The target is an acylphosphatase from Methanoregula sp.

Target sequence: MMRATLVATGKVQGVGYRQFVSVCAHNHGLHGTVQNMPDGSVQIIAEGSLAALDEFARLVWAHGEPEILVDGMQITQGEATGEFKGFWVKW

Starting binder sequence: QNYLKGMSPELREFYRFYAELTNMKKPSPELAERVYRLGMRVLKTEQDKEGMREVYEEIKRAIQ

In silico complex, binder last:
Amino acid sequence: MMRATLVATGKVQGVGYRQFVSVCAHNHGLHGTVQNMPDGSVQIIAEGSLAALDEFARLVWAHGEPEILVDGMQITQGEATGEFKGFWVKW
Amino acid sequence: QNYLKGMSPELREFYRFYAELTNMKKPSPELAERVYRLGMRVLKTEQDKEGMREVYEEIKRAIQ
Repeated sequence: MMRATLVATGKVQGVGYRQFVSVCAHNHGLHGTVQNMPDGSVQIIAEGSLAALDEFARLVWAHGEPEILVDGMQITQGEATGEFKGFWVKW
Repeated sequence: QNYLKGMSPELREFYRFYAELTNMKKPSPELAERVYRLGMRVLKTEQDKEGMREVYEEIKRAIQ
């Protein structure tokens, strides 16, 4: 079980992005959180299989969502801790 | 929101209210309970349900 930490930039706050990410995570059985950051970015922490994380990383570019514009993504991978139950928005 | 297309009406309502709840500066206990009840009906896995319970319990503690 792996962890991906993603930081998305662009028009990603106030446009439904965190909920879009949550839907993607639920559909792929990923656990973790998504959080608006003070600098306007969105941080995503997702844990699961490498295959699910790989597909998830492609999906969270939000192609096909006209109100959401992701213009950059920083991805870091590491070992999962298993600390998360489900996938949820963090305030 | 294109990602909501194809969802059951109840699942769509869950994500819509969940979005409203998470946009609040201070969570509404009434909205949190509505989101929790919807989540228990529409979430598929026990891990997602357990996570929703923990979120709801945290919100309840924070409003005291």

All structures and binding outcomes described here are computed, not measured.

## Candidate 1

Y15H and M52I change two binder residues: Tyr15 in helix 1, which lies against the target's Val23 and hydrogen-bonds to its His26, and Met52 in helix 3, which rests on the target's Trp88. The pair is far inferior to the starting design by the score. No reliable binding pose emerges, so neither swap can be singled out.

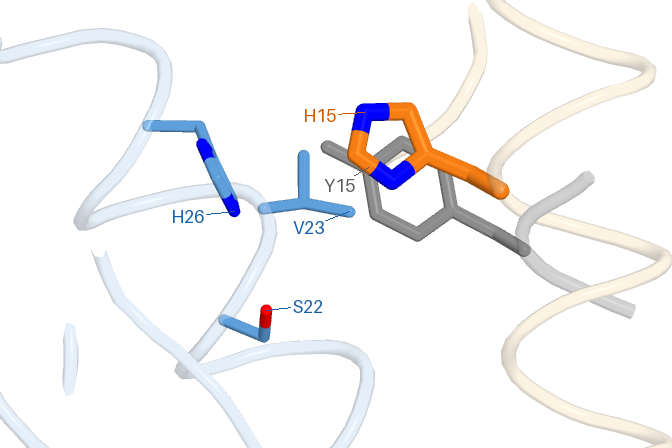
Y15H near the target's Ser22, Val23 and His26, with the old side chain gray, the new one orange and target residues blue. Only one of the repeated predictions is pictured each time, with dashes for its possible hydrogen bonds; the description keeps to bonds found in a majority of the models.

## Candidate 2

L21S replaces a helix 1 leucine touching the target's Trp91, and M52A shortens the methionine on its Trp88. Binding is predicted to weaken sharply. The pose is uncertain, but both swaps plausibly strip nonpolar cover from a tryptophan.

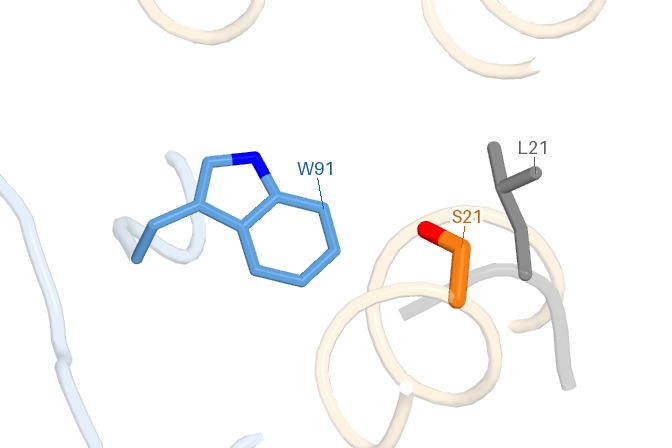
L21S beside the target's Trp91.

## Candidate 3

G51I adds a branched side chain to helix 3, where glycine only grazes the target's Lys85 and Trp88. This single swap is computed to be highly unfavorable. The binder is no longer placed convincingly, perhaps because the helix passes too close to the target to leave room for isoleucine.

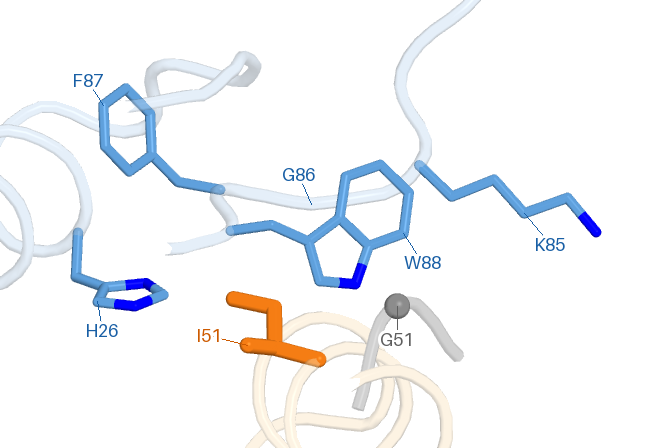
G51I with the target's His26, Lys85, Gly86, Phe87 and Trp88.

## Candidate 4

Q1K, T22Y and G51Y come together. The binder's Gln1 hydrogen-bonds to the target's Glu67, Thr22 hydrogen-bonds to its Gln19 and touches its Val89 and Trp91, and Gly51 skims its Lys85 and Trp88. By the score, the result is far inferior. There is no dependable pose, and either tyrosine could be crowding a site suited to something small.

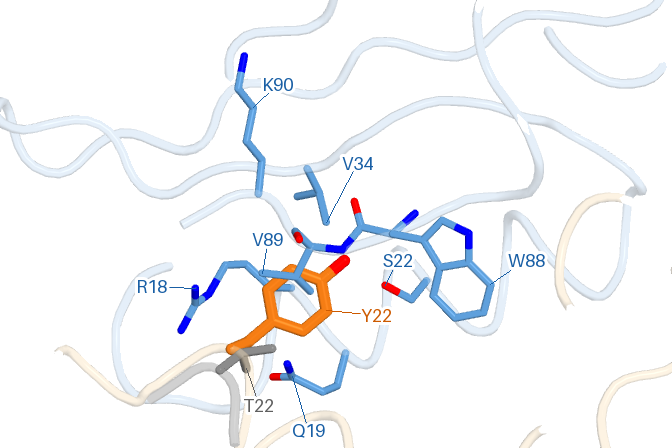
T22Y, laid onto the earlier pose, among target residues including Arg18, Gln19, Trp88 and Val89.

## Candidate 5

G51L revisits the glycine, while V55A trims a helix 3 valine lying against the target's Trp88 and Trp91. The swaps are predicted to weaken binding greatly. With no trustworthy pose, crowding at binder position 51 is again a suspect, though the lost valine may also count.

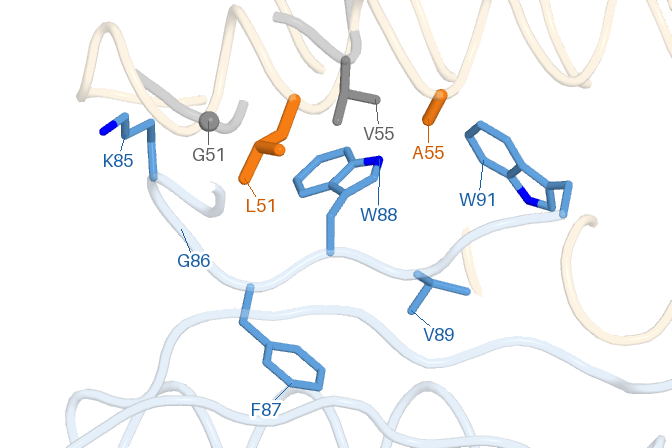
G51L and V55A near the target's Lys85, Trp88, Val89 and Trp91.

## Candidate 6

Y15F removes just the hydroxyl from the binder tyrosine that touches the target's Val23 and hydrogen-bonds to its His26. The swap is computed to be favorable, and this becomes the best design so far.

Phe15 keeps both contacts without the hydrogen bond, suggesting that the nonpolar ring is what this site needs. Elsewhere, the binder's Phe14 reaches the target's Trp88, Asn23 hydrogen-bonds to its Gln19, and the Met24 backbone bonds to its Trp91. The binder's Asn2 loses a backbone bond to the target's Glu65.

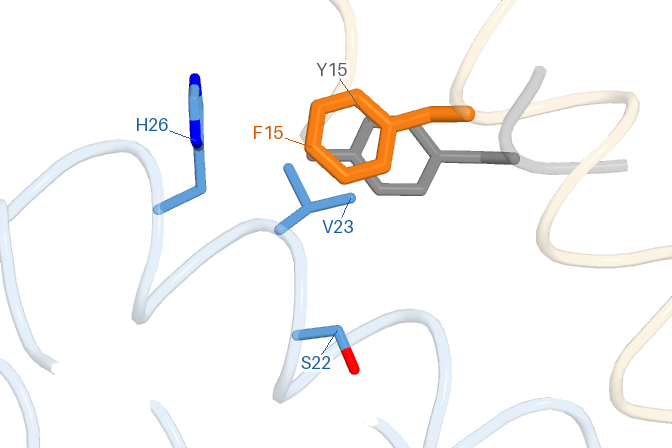
Y15F beside the target's Ser22, Val23 and His26.

## Candidate 7

N2R, in the opening loop, and V42A, in helix 2, replace binder residues that now make no consistent target contact. The pair is superior by the score, so both swaps join Y15F in the best design so far. Arg2 only brushes the target's Gly64, Ala42 makes no lasting contact, and the binder's Leu43 loses its packing against the target's Trp88. These contacts do not explain the gain.

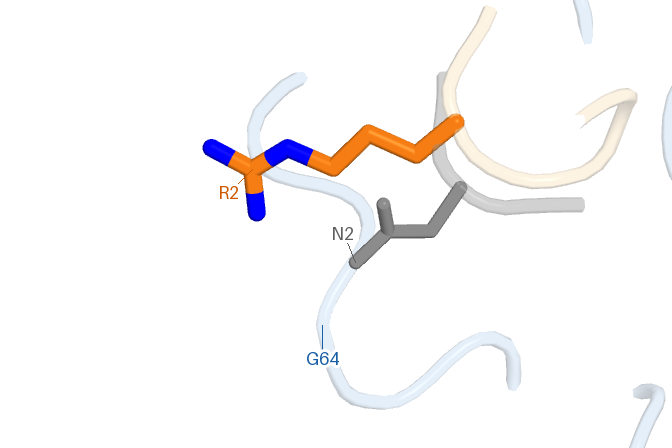
N2R near the target's Gly64.

## Candidate 8

Y18P replaces a helix 1 tyrosine that lies against the target's Trp88 and Val89 and hydrogen-bonds to the Val89 backbone. L43F enlarges a loop residue that grazes the target's His26 and Trp88. Predicted binding is much weaker than for the best design so far. The pose is unresolved; proline would remove the ring and hydroxyl and could distort the helix, though it is not tested alone.

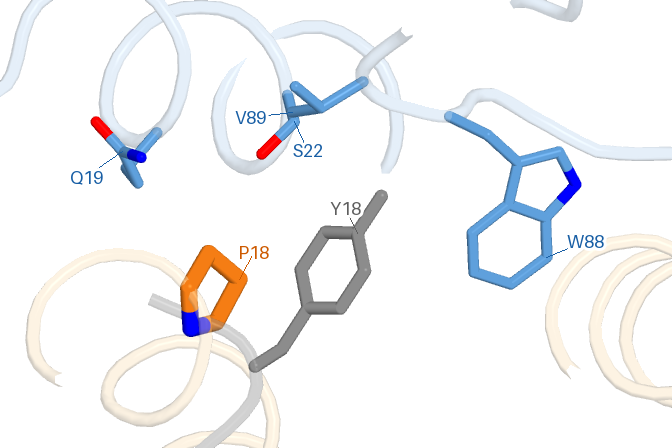
Y18P, laid onto the earlier pose, with the target's Gln19, Ser22, Trp88 and Val89.

## Candidate 9

The swaps are Y3V, L11Y and M52F. The binder's Tyr3, in the opening loop, touches the target's Phe20, Val23 and Glu65, while Leu11 meets its His26 and Met52 its Trp88. The combination is computed to be strongly unfavorable.

Val3 no longer reaches the target's Glu65, and Tyr11 fails to hold its His26. Phe52 stays on the target's Trp88, which the binder's Leu43 also regains. The losses at positions 3 and 11 seem the likelier causes.

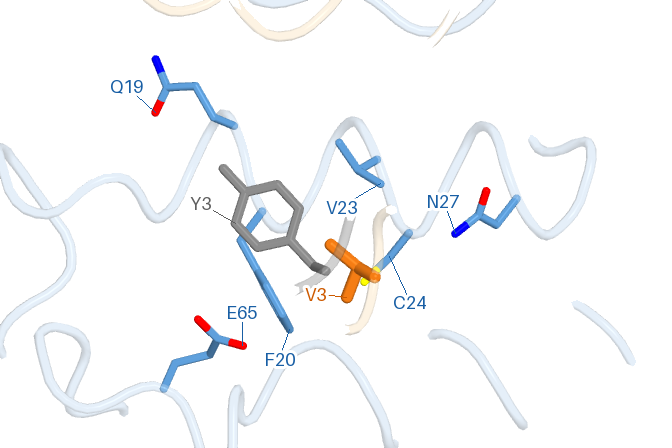
Y3V among target residues including Phe20, Val23 and Glu65.

## Candidate 10

R2E, Y3N and L4W rework the opening loop, where Arg2 brushes the target's Gly64, Tyr3 covers its Phe20, Val23 and Glu65, and Leu4 touches its Val23. This candidate is far inferior by the score.

Glu2 has no stable contact, and Trp4 keeps the target's Val23. Asn3 also keeps Val23 and gains a backbone hydrogen bond with the target's Asn27, but gives up its Phe20 and Glu65. Further along, the binder's Phe15 picks up the target's Ser22, and Asn23 loses its bond to the target's Gln19. Both replacements of Tyr3 cover less surface, which may matter, though neither is isolated.

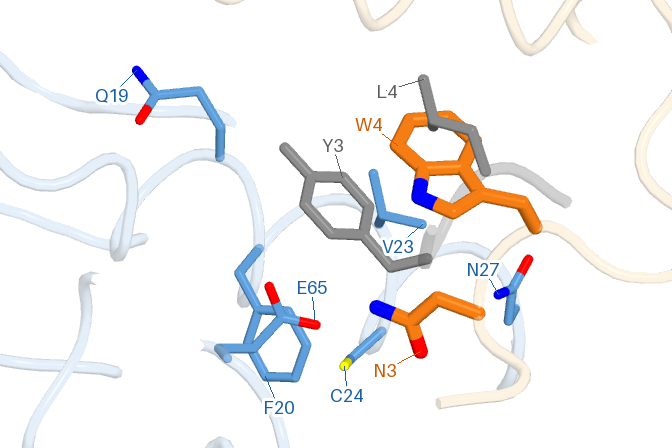
Y3N and L4W near the target's Phe20, Val23, Asn27 and Glu65.

## Candidate 11

L11M, D48E and I59V are conservative swaps. The binder's Leu11 touches the target's His26, Ile59 touches its Trp91, and Asp48 skirts its His26, His31, Gly86 and Trp88. Together they are predicted to weaken binding.

Met11 and Val59 keep their partners, while Glu48 trades a faint contact with the target's His31 for one with its Lys85. The binder's Met7 and Gln47 gain contacts with the target's Val23 and Lys85, respectively. Nothing here clearly accounts for the decline.

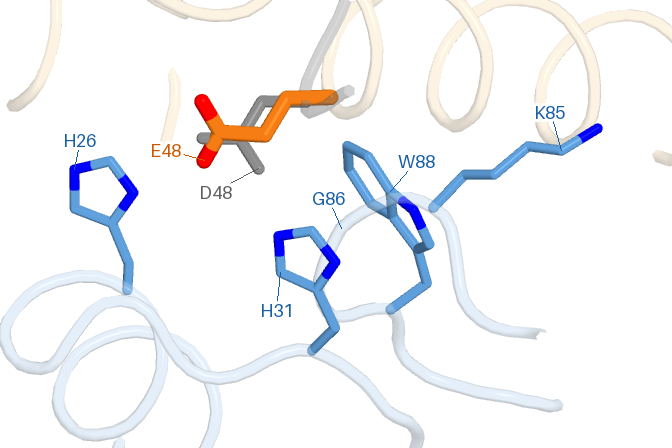
D48E with the target's His26, His31, Lys85, Gly86 and Trp88.

## Candidate 12

Y18W enlarges the binder ring that sits against the target's Trp88 and Val89 and bonds to the Val89 backbone. The swap is computed to be unfavorable. Trp18 retains both packing contacts but loses the hydrogen bond, and a new bond from the binder's Arg2 to the target's Gly64 backbone does not compensate. The tyrosine hydroxyl therefore appears useful here.

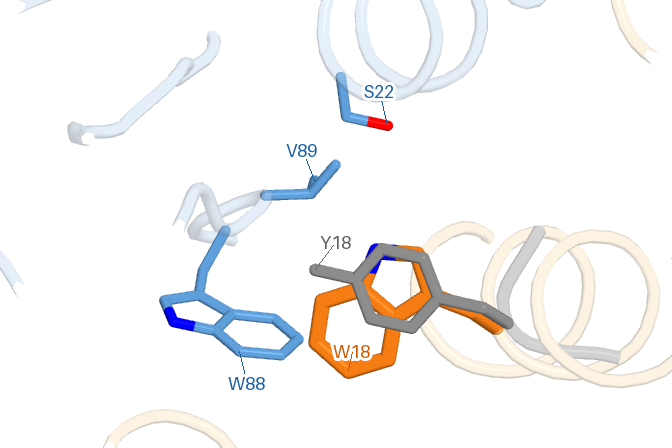
Y18W beside the target's Ser22, Trp88 and Val89.

## Candidate 13

Y18M exchanges the same tyrosine for a flexible chain, and N23D puts a charge on the helix 1 residue that hydrogen-bonds to the target's Gln19. The score places the pair far below the best design so far. No credible pose is found. Methionine offers neither ring nor hydroxyl, but the aspartate may share the blame.

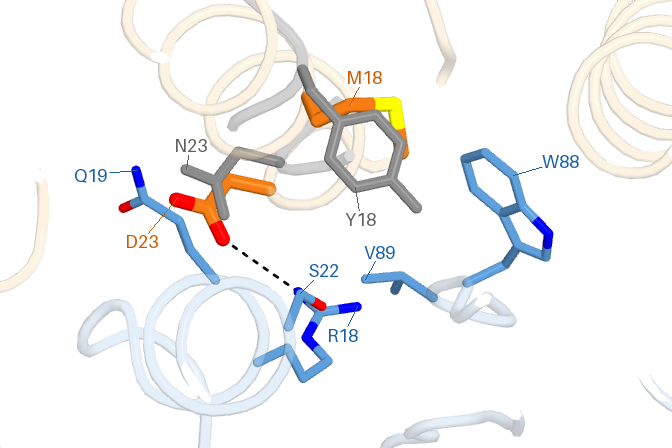
Y18M and N23D near the target's Arg18, Gln19, Trp88 and Val89.

## Candidate 14

L4Y replaces the loop leucine on the target's Val23, and Y18F removes the hydroxyl that bonds to the target's Val89 backbone. The result is inferior by the score.

Tyr4 keeps the target's Val23 and adds a hydrogen bond to its Gln19. The binder's Asn23 switches from that glutamine to the target's Arg18, which loses its bond to the binder's Thr22 backbone. Phe18 keeps its packing but not its hydrogen bond, as with Trp18, so that bond may again contribute.

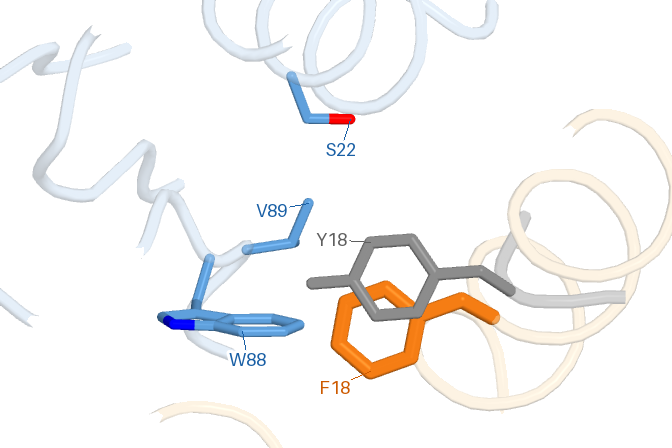
Y18F beside the target's Ser22, Trp88 and Val89.

## Candidate 15

F15L, E50R and G51D alter the binder's ring on the target's Val23 and His26, its glutamate salt-bridged to the target's Lys85, and the neighboring glycine. A large weakening of binding is predicted. The pose is uncertain, and each swap is suspect: leucine lacks the flat ring, arginine could repel the lysine, and aspartate may crowd position 51.

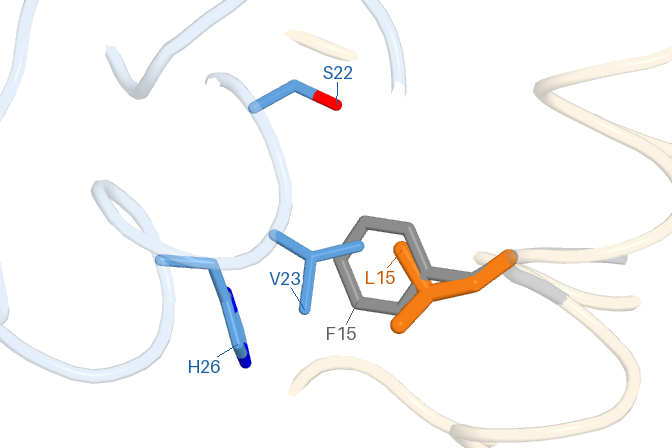
F15L, laid onto the earlier pose, with the target's Ser22, Val23 and His26.

## Candidate 16

F15L, again at the target's Val23 and His26, is now paired with A19R, at a helix 1 alanine touching the target's Gln19. This is computed to be very unfavorable. The binder finds no convincing placement. Losing the ring may be costly, but arginine could equally be too long for the alanine's space.

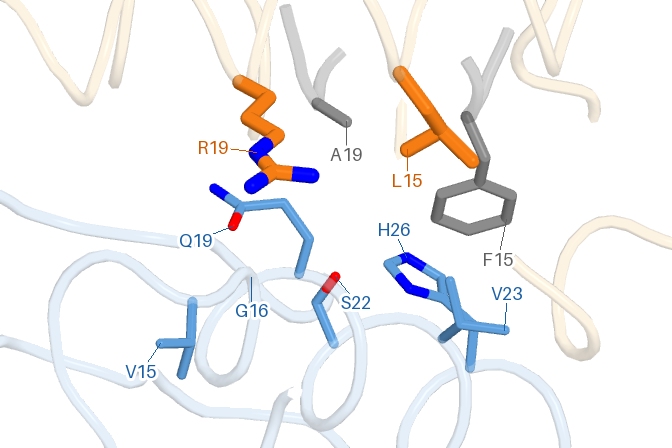
F15L and A19R near the target's Gly16, Gln19, Val23 and His26.

## Candidate 17

M52W and V55S change two helix 3 residues that rest on the target's Trp88. They are predicted to weaken binding. Both new side chains still touch that tryptophan, and the binder's Leu43 and Met7 gain contacts with the target's Trp88 and Val23, respectively. However, the binder's Leu21 loses the target's Trp91. A small polar serine may suit this aromatic surface poorly, though the swaps cannot be separated.

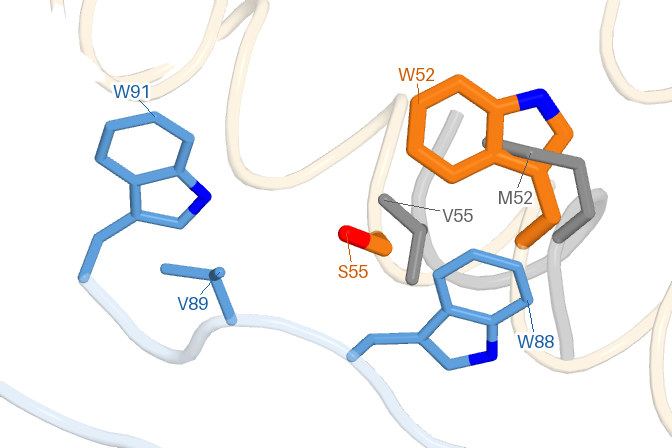
V55S and M52W with the target's Trp88, Val89 and Trp91.

## Candidate 18

R16I, N23S and S28D are made together. The binder's Asn23 hydrogen-bonds to the target's Gln19, while Arg16 in helix 1 and Ser28 in the following loop have no regular target contact. The trio is superior by the score and is carried into the best design so far. Ser23 keeps the hydrogen bond with a shorter side chain, and Ile16 and Asp28 make no lasting contact. The contacts leave the gain unexplained.

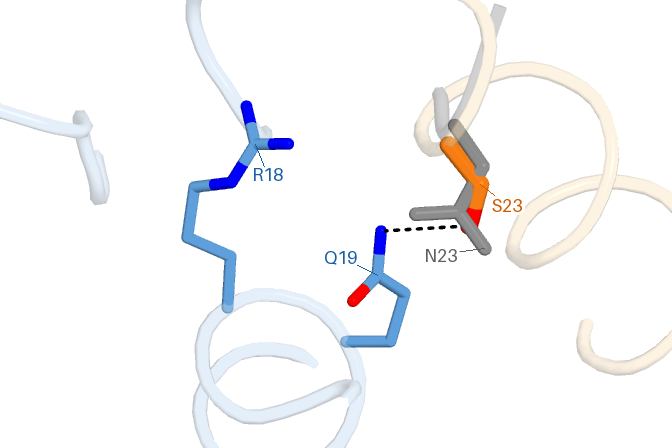
N23S near the target's Arg18 and Gln19.

## Candidate 19

M7G and M24V replace two loop methionines of the binder. Met7 lightly touches the target's Val23 and Asn27, and Met24 hydrogen-bonds through its backbone to the target's Trp91. The pair is computed to be highly unfavorable. No reliable pose remains; glycine might loosen one loop, or branched valine might strain the other.

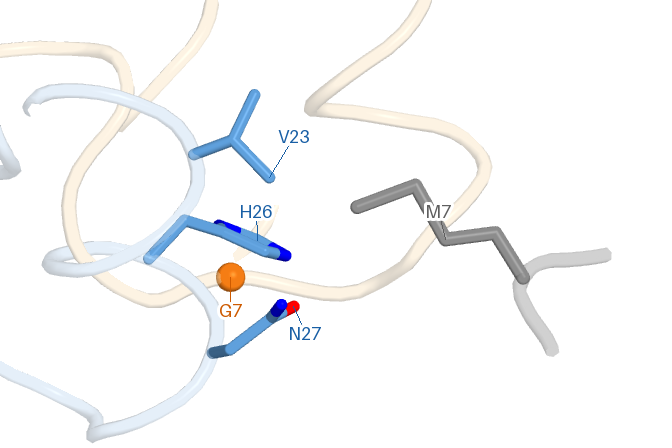
M7G, laid onto the earlier pose, with the target's Val23, His26 and Asn27.

## The final design

Candidate 18 is the overall best, carrying N2R, Y15F, R16I, N23S, S28D and V42A. It is far superior to the start by the score, and its interface is predicted with confidence.

Final binder sequence: QRYLKGMSPELREFFIFYAELTSMKKPDPELAERVYRLGMRALKTEQDKEGMREVYEEIKRAIQ

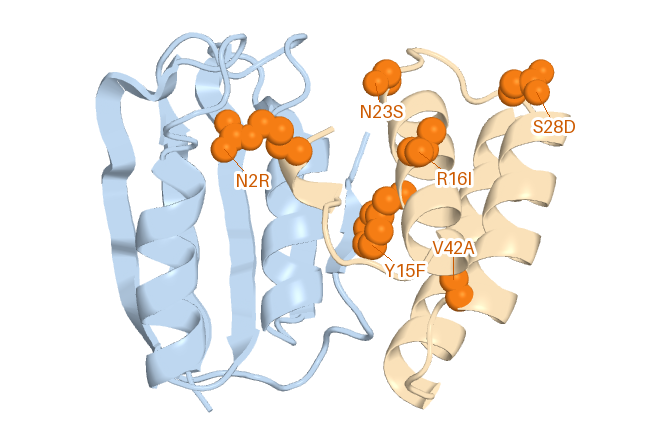
The final complex, with the target pale blue, the binder pale orange and side chains that differ from the start as orange spheres.

## What this target wants

The predictions favor covering two largely nonpolar patches. On the target's helix, Phe20, Val23 and His26 are covered by the binder's Tyr3, Leu4, Leu11 and Phe15, with phenylalanine preferred to tyrosine at 15. The target's Trp88, Val89 and Trp91 take the binder's Tyr18, Leu21, Thr22, Pro27, Met52, Val55 and Ile59. At position 18, both ring and hydroxyl appear useful.

Polar contacts complete the modelled interface. The binder's Thr22 and Ser23 hydrogen-bond to the target's Gln19, its Met24 backbone bonds to the target's Trp91, and its Glu50 and Glu54 form salt bridges with the target's Lys85.

The predictions argue most clearly against replacing the binder's Gly51 or Tyr18. On weaker evidence from combined swaps, they also discourage bulk at positions 19 and 22, smaller residues at 3, 15, 21 and 55, and a positive charge at 50.